Interviewer: The starting design is a 118-residue nanobody, numbered sequentially along its chain: EVQLVESGGGVVQPGRSLRLSCAASGFPFAFSGMHWVRQAPGKGLEWIGNIYWLGTTDYNPSLKSLVTISRDDSTNTLYLQMNSLRAEDTAIYYCARQDLDTLLLDYWGKGTLVTVSS

Its target is an Arf-GAP domain-containing protein: MAAGAGGRKPGSPRDAESEVWSRRVRDLVGSGPGNRLCFECGQRGVTYVDITLGSFVCTGCSGALRGLNPPHRVKSISMTTFTESEVLFLQSRGNEACRKVWLGSFDPRTSLLPDSRDPQKVKEFLQEKYEKKRWEGC

Predicted starting complex, target first:
């Protein structure tokens, strides 16, 4: 990096490339189908990705996903960095694709969604969904 | 085709409670965000609140203590409970579906009239 007198120098080339990919993740929240609302609970305020699935979630649901067995990998959109391969993965997935895979056979007449204020019920629902793959699409 | 039909409106006395219903069809209701909005005579639209698919709600702060939004996904029905009604709560009440991509309200019911009067 050539130094400019009195100026701030940018980070390393690797840091600049990482910032480009992190910006691409932020752009995916606004541009991908269904990514503006948390995949797990539907509320506004998508702040994390579930990099295990390729979904976009809120902070609370990111914590619940980390509690699964095996835990999902979650990353803060604003507080972490992303590689090109992670960005391409998230771009190829997204919330709409994840809904078709993980809730493809969900029927509200025979299964109940949990109350988001009851953490135990949310955990049990996520275990049914991801550990037992109860509603995986055919 | 998406349809939303509100019911439960009518004339009620001040101080009473009222529950409105919104019957939904033509879309996967269980995975849709739903909103209630009202319009008093001669006024603009006033957002009441919404409910997301795990039951998480968000409300207009000025109405939060007076209203409760709930949903029954097995019957595709959205509810608005209103308490301690006042004359200024007289309005047409609409339910609306939130589009997942734009977050705008893309489908609305015809509304149900609530009149609060002695």
């Amino acid at each position: 990096m050539a130094a400019g007198a009195g100026g701030r120098k940018p980070g390393s080339p690797r840091d600049a490339e990482s910032e480009v990919w992190s910006r691409r993740v932020r752009d995916l929240v606004g541009s991908g189908p269904g990514n503006r609302l948390c995949f797990e609970c539907g509320q506004r305020g998508v702040t994390y990705v579930d990099i295990t699935l390729g979904s976009f979630v809120c902070t609370g649901c990111s914590g619940a996903l980390r509690g699964l067995n095996p835990p999902h990998r979650v990353k803060s959109i604003s507080m972490t960095t992303f590689t090109e391969s992670e960005v391409l993965f998230l771009q190829s997935r997204g919330n709409e694709a994840c809904r078709k895979v993980w809730l493809g056979s969900f029927d509200p007449r025979t299964s109940l969604l949990p109350d988001s204020r009851d953490p135990q019920k949310v955990k049990e629902f996520l275990q049914e969904k991801y550990e037992k793959k109860r509603w995986e699409g055919c | 085709e998406v349809q939303l039909v509100e019911s439960g409106g009518g004339v009620v006395q001040p101080g009473r409670s009222l529950r409105l219903s919104c019957a939904a069809s033509g879309f996967p209701f269980a995975f849709s965000g739903m909103h209630w909005v009202r319009q008093a005579p001669g006024k603009g639209l006033e957002w009441i609140g919404n409910i997301y698919w795990l039951g998480t709600t968000d409300y207009n702060p000025s109405l939060k203590s007076l209203v409760t939004i709930s949903r029954d996904d097995s019957t595709n029905t959205l509810y608005l409970q209103m308490n301690s009604l006042r004359a200024e709560d007289t309005a047409i009440y609409y339910c609306a579906r939130q589009d997942l991509d734009t977050l705008l309200l893309d489908y609305w019911g015809k509304g149900t009239l609530v009149t609060v009067s002695s």

How does the nanobody sit on it?

Designer: Its placement is uncertain, so it has no contacts I can rely on. All the structures and outcomes here are computed predictions, untested by experiment. Each design is compared with the parent, meaning the best one so far.

Interviewer: Rank A30G+L54F against the parent. Which binds more strongly?

Designer: The parent is predicted to. The substitutions remove a methyl group in the CDR1 loop and add an aromatic ring in CDR2. Neither design has a clear placement, and this comparison cannot separate the two effects.

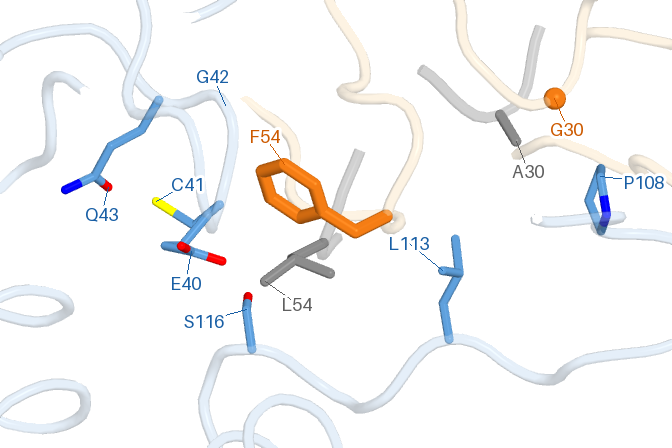
A30G+L54F near target E40, C41, P108 and L113, with old side chains gray, new ones orange and target residues blue. The close-ups each come from a single predicted structure, whose polar contacts are dashed; the description keeps to bonds found in a majority of the models.

Interviewer: Is W53F harmful or helpful?

Designer: Harmful, according to the prediction. This CDR2 position stays aromatic but loses some ring surface and a hydrogen-bond donor. The docking remains unresolved, so contacts offer no explanation.

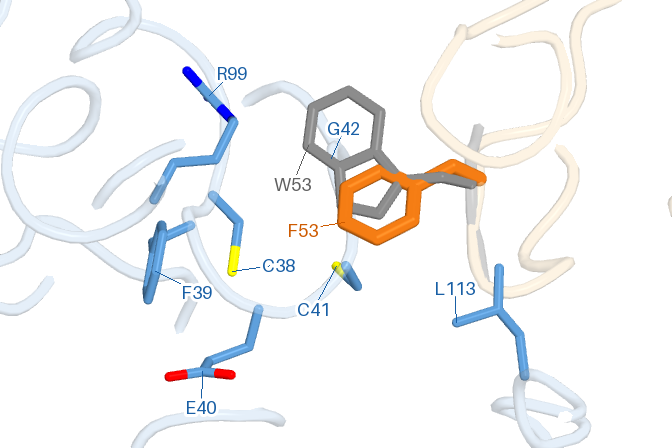
W53F with target F39, E40, C41 and L113.

Interviewer: Which direction does affinity move with W53F+L103E?

Designer: Downward, as modelled. The smaller ring now comes with a negative charge in place of a hydrophobic CDR3 side chain. Without a dependable pose, I cannot say what either one meets.

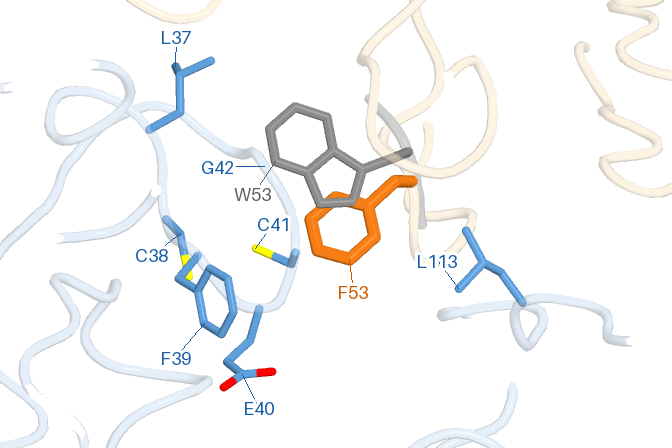
W53F beside target L37, E40, C41 and G42.

Interviewer: How would A30S+D101E change the interaction?

Designer: It is expected to weaken it. Serine adds a hydroxyl in CDR1, and glutamate extends a CDR3 acid by one carbon. Both are chemically modest, but the placement is too doubtful to show which matters.

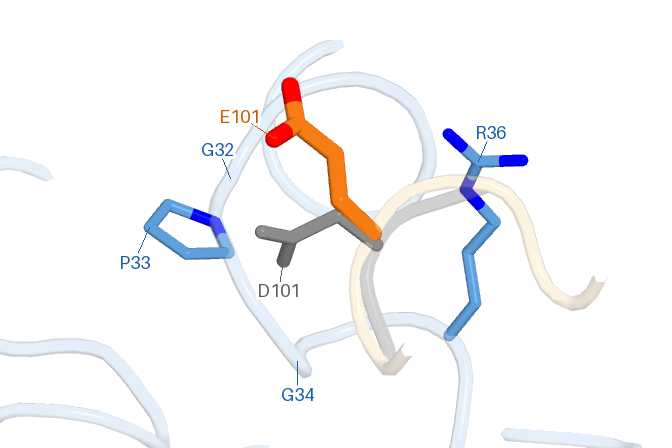
D101E with target G32, P33, G34 and R36.

Interviewer: If F31S were built, would it beat the parent?

Designer: Probably not; it is predicted to fall short. CDR1 exchanges a large hydrophobic ring for a small polar group. That may leave less surface to bury, though no trustworthy contacts confirm it.

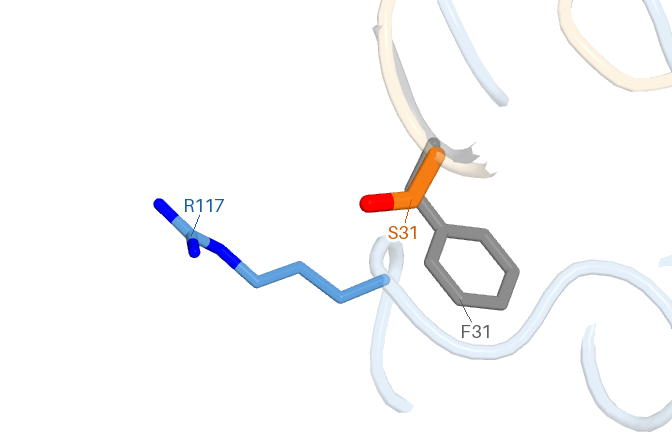
F31S near target R117, with the old binder laid onto the new pose.

Interviewer: Which binds more strongly, W53F+L54F or the parent?

Designer: The parent, by prediction. Adjacent phenylalanines make CDR2 smaller at one position and bulkier at the next, and the nanobody still has no well-defined seat.

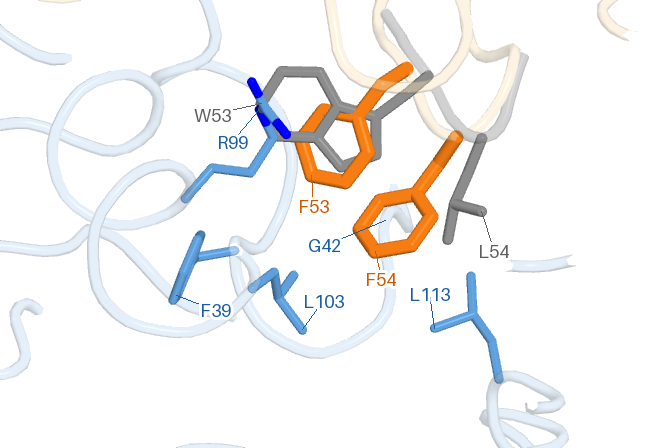
W53F+L54F near target F39, R99 and L113, with the old binder laid onto the new pose.

Interviewer: Does Y52L help or harm?

Designer: It is computed to harm binding. Leucine offers CDR2 neither the flat ring nor the hydroxyl of tyrosine. Either loss could matter, and the uncertain structures cannot distinguish them.

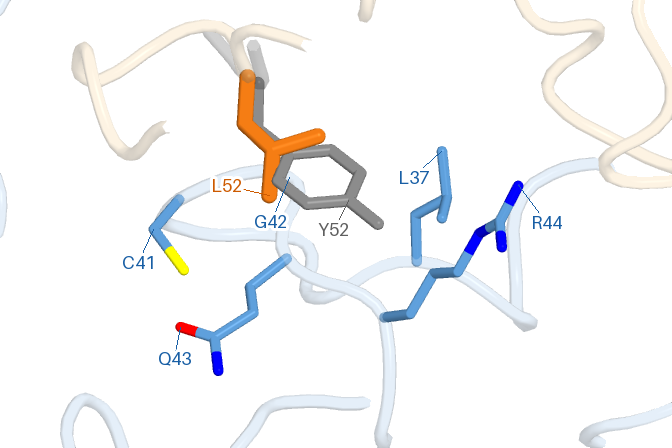
Y52L with target G42, Q43 and R44.

Interviewer: Which way does affinity go with L54V?

Designer: Predicted affinity goes down, so the starting design remains the parent. Valine is shorter and branches closer to the CDR2 backbone. It may lack reach, although neither design is placed well enough to tell.

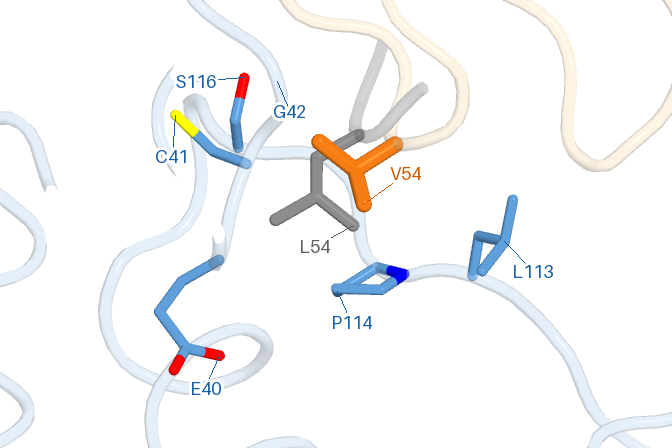
L54V with target C41, L113, P114 and S116.

Interviewer: How would L54F alone change the interaction?

Designer: It is predicted to strengthen it greatly, and this design becomes the parent. The nanobody now has a well-defined pose. Its F54 rests against target E40, C41, L113, P114, S116, V122 and F125, while its backbone hydrogen-bonds to the backbones of target C41 and S116. The ring plausibly fills a largely hydrophobic pocket better than leucine or valine can.

The same substitution ranks below the start when paired with A30G or W53F, which suggests that its benefit depends on what occupies binder positions 30 and 53.

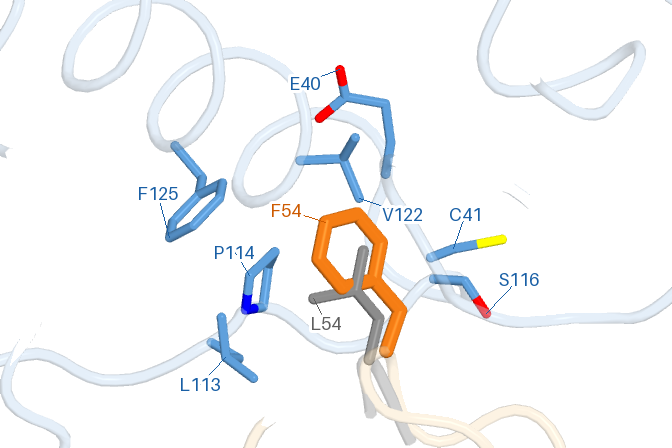
L54F among target C41, L113, P114, S116, V122 and F125.

Interviewer: Assuming W53Y were built on this parent, would it bind better?

Designer: Probably not; it is expected to fall far short. The parent's W53 lies against target L37, C41, G42 and L113. It hydrogen-bonds to the backbone of target E40, and its own backbone pairs with that of C41. With tyrosine, the placement becomes uncertain. Since phenylalanine also fares poorly, I infer that the site favors tryptophan's larger ring and the position of its NH.

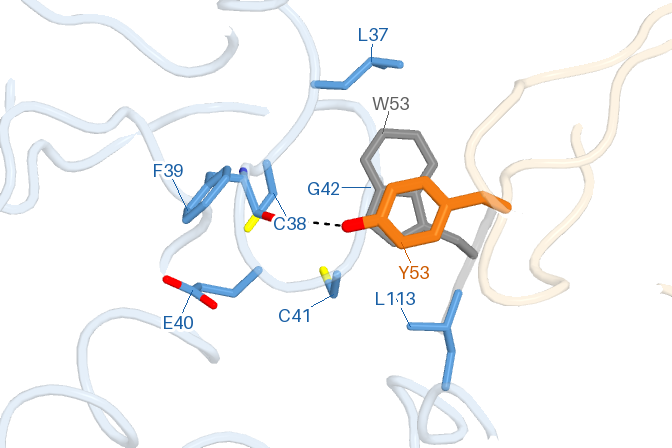
W53Y with target L37, E40, C41, G42 and L113.

Interviewer: How does A30S+L103P rank against the parent?

Designer: The parent is predicted to bind far more strongly. Its A30 touches target P108, and its L103 leans on target R36 and L37, whereas the variant has no reliable pose. Serine makes a nonpolar contact more polar, and proline constrains the CDR3 backbone. Either could be responsible.

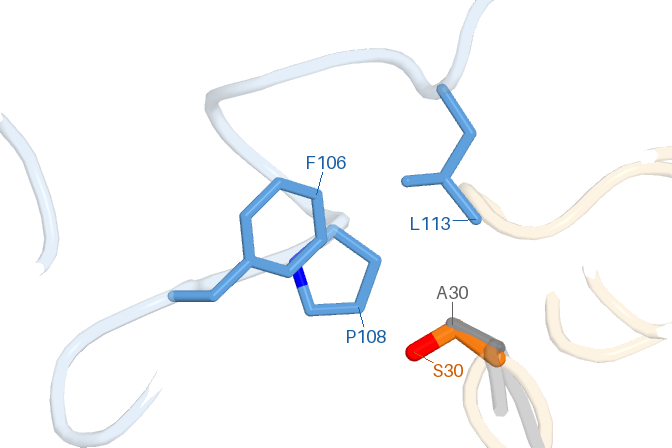
A30S near target F106, P108 and L113, with the variant laid onto the parent's pose.

Interviewer: Is F31V+L103Y harmful or helpful?

Designer: Very harmful, as modelled, and the docking is no longer clear. In the parent, F31 nestles against target R99, F106, L113 and the target's own L103. Valine may be too short for that mostly hydrophobic patch. But binder position 103 also gains bulk where it meets target R36 and L37, so I cannot blame valine alone.

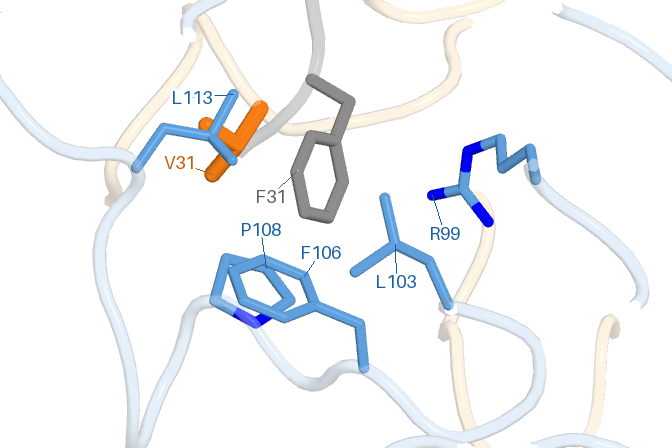
F31V with target R99, L103, F106 and L113.

Interviewer: Where does affinity move with W53F+T56N?

Designer: Sharply downward in the prediction, with no dependable pose. Phenylalanine cannot supply the side-chain hydrogen bond that W53 gives to the backbone of target E40. Further along CDR2, asparagine replaces a threonine that hydrogen-bonds to target S116. The earlier designs make W53F the likelier cause, though this pair does not isolate it.

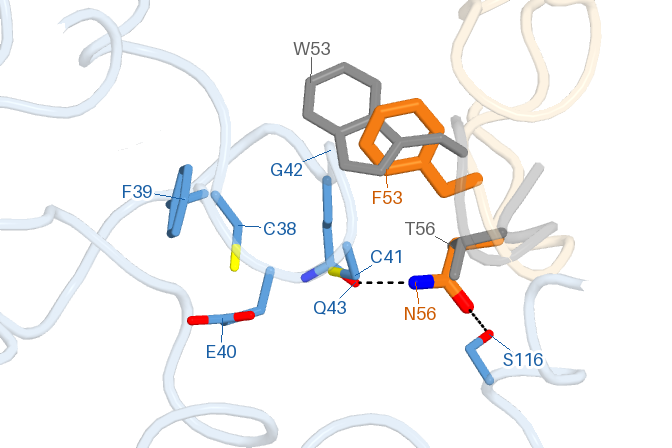
W53F+T56N with target E40, C41, Q43 and S116.

Interviewer: What would Y52D+L103Y do to the interaction?

Designer: It is expected to weaken it severely. The parent's Y52 lies along target G42, Q43 and R44, and its L103 against target R36 and L37. The variant cannot be placed with any certainty. Aspartate might attract R44, but it gives up the broad ring surface. The tyrosine at binder position 103 could also account for the loss.

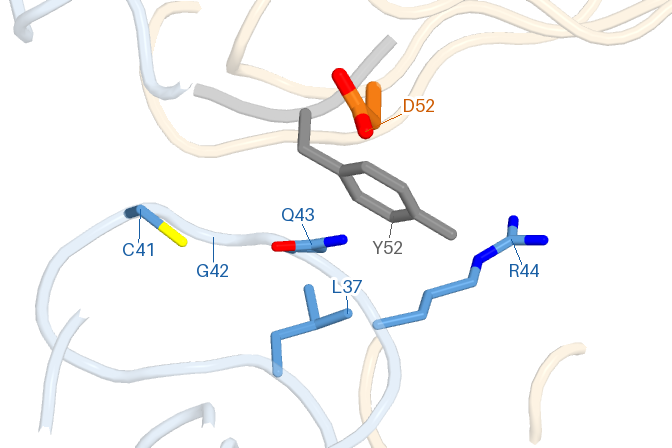
Y52D with target G42, Q43 and R44.

Interviewer: If T56N+D58E were built, would it beat the parent?

Designer: Most likely, yes. Predicted binding improves, and both CDR2 substitutions carry forward. Binder position 56 trades its hydrogen bond to target S116 for one to Q43. Binder D58 has no consistent partner, whereas E58 forms a salt bridge with target R44, perhaps because the extra carbon brings the charge within reach. Binder L100 also comes against target G34. Since the substitutions arrive together, neither gets sole credit.

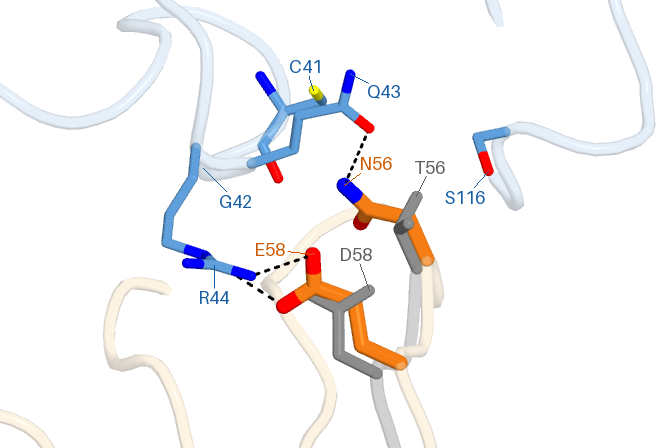
T56N+D58E with target Q43, R44 and S116.

Interviewer: Between W53F+E58N and this parent, which binds more strongly?

Designer: The parent, by a wide predicted margin. Its W53 contacts target L37, E40, C41, G42 and L113 and keeps its hydrogen bonds, while its E58 pairs with target R44. The variant removes both the ring NH and the negative charge, and its placement is unresolved. Both losses may contribute.

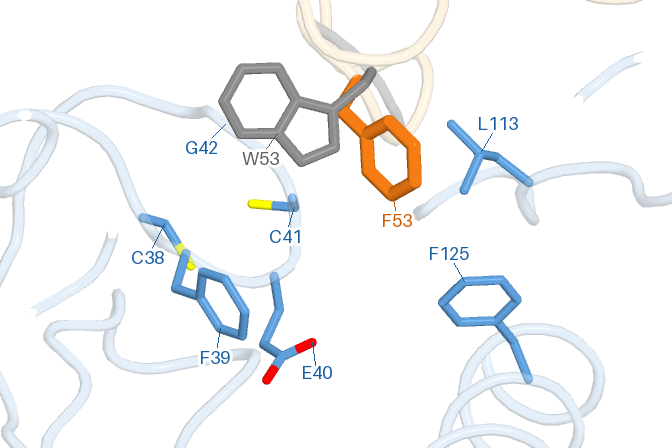
W53F near target E40, C41 and L113, with the variant laid onto the parent's pose.

Interviewer: Is D101G helpful or harmful?

Designer: Very harmful, according to the prediction. In the parent's CDR3, D101 touches target P33 and hydrogen-bonds to the backbone of target G34. With glycine, no clear pose emerges. Removing the side chain probably costs that attachment, and it may also make the loop more flexible.

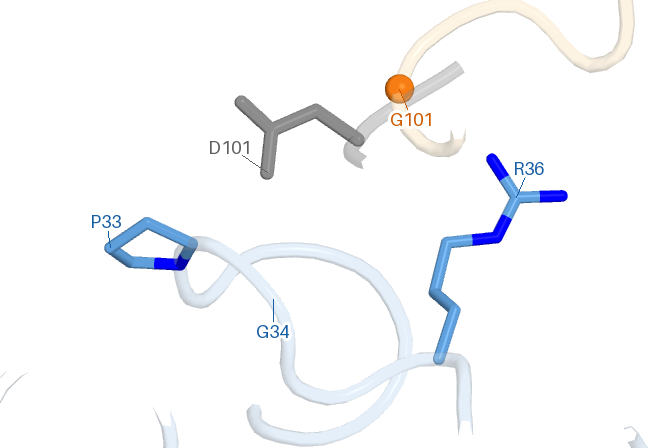
D101G near target P33, G34 and R36, with the variant laid onto the parent's pose.

Interviewer: Which direction does affinity take with G33A+L103D?

Designer: Upward, as computed, and this design becomes the parent. In CDR1, G33 has no steady contact, and A33 only grazes target L37. In CDR3, leucine's contact with target R36 and L37 gives way to a salt bridge between D103 and R36. Charge pairing is a plausible explanation, but alanine may also steady its loop.

Elsewhere, binder F31, N56 and E58 pick up packing against target R99, S116 and R44, respectively. Binder W53 stops packing against target E40, though the hydrogen bond remains, and binder L100 leaves target G34.

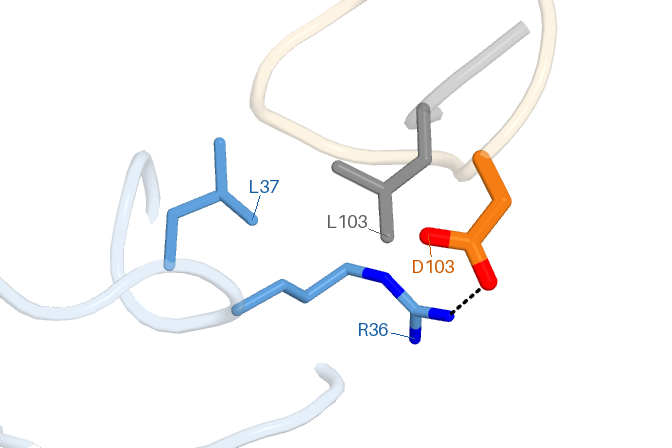
L103D with target R36 and L37.

Interviewer: Which design is best overall?

Designer: The one carrying G33A+L54F+T56N+D58E+L103D. It has a well-defined modelled interface and is predicted to bind far better than the start: EVQLVESGGGVVQPGRSLRLSCAASGFPFAFSAMHWVRQAPGKGLEWIGNIYWFGNTEYNPSLKSLVTISRDDSTNTLYLQMNSLRAEDTAIYYCARQDLDTDLLDYWGKGTLVTVSS

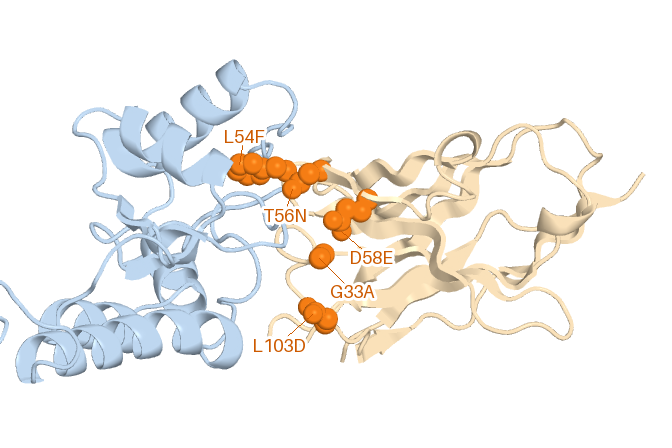
The whole final complex, with the target pale blue, the binder pale orange and side chains that differ from the start as orange spheres.

Interviewer: What does this target want from a binder?

Designer: The predictions favor an aromatic core in CDR2. That means tyrosine at binder position 52 along target G42 to R44, tryptophan at 53 bonding to the backbone of target E40, and phenylalanine at 54 reaching target L113, V122 and F125. Backbone hydrogen bonds to target C41 and S116 accompany that packing. In CDR1, they favor alanine at 30 against target P108 and phenylalanine at 31 on the patch around target F106.

Around that core, they favor polar partners: binder N56 for target Q43, E58 for R44, D101 for the backbone of G34, and D103 for R36. The support for binder N56, E58, D103 and A33 comes from paired substitutions, so their individual value is less certain.

They disfavor replacing binder W53 with phenylalanine or tyrosine, putting smaller nonaromatic side chains at 31, 52 or 54, and using glycine at 30 or 101. Designs with proline or tyrosine at binder position 103 also fare poorly, though always alongside another substitution.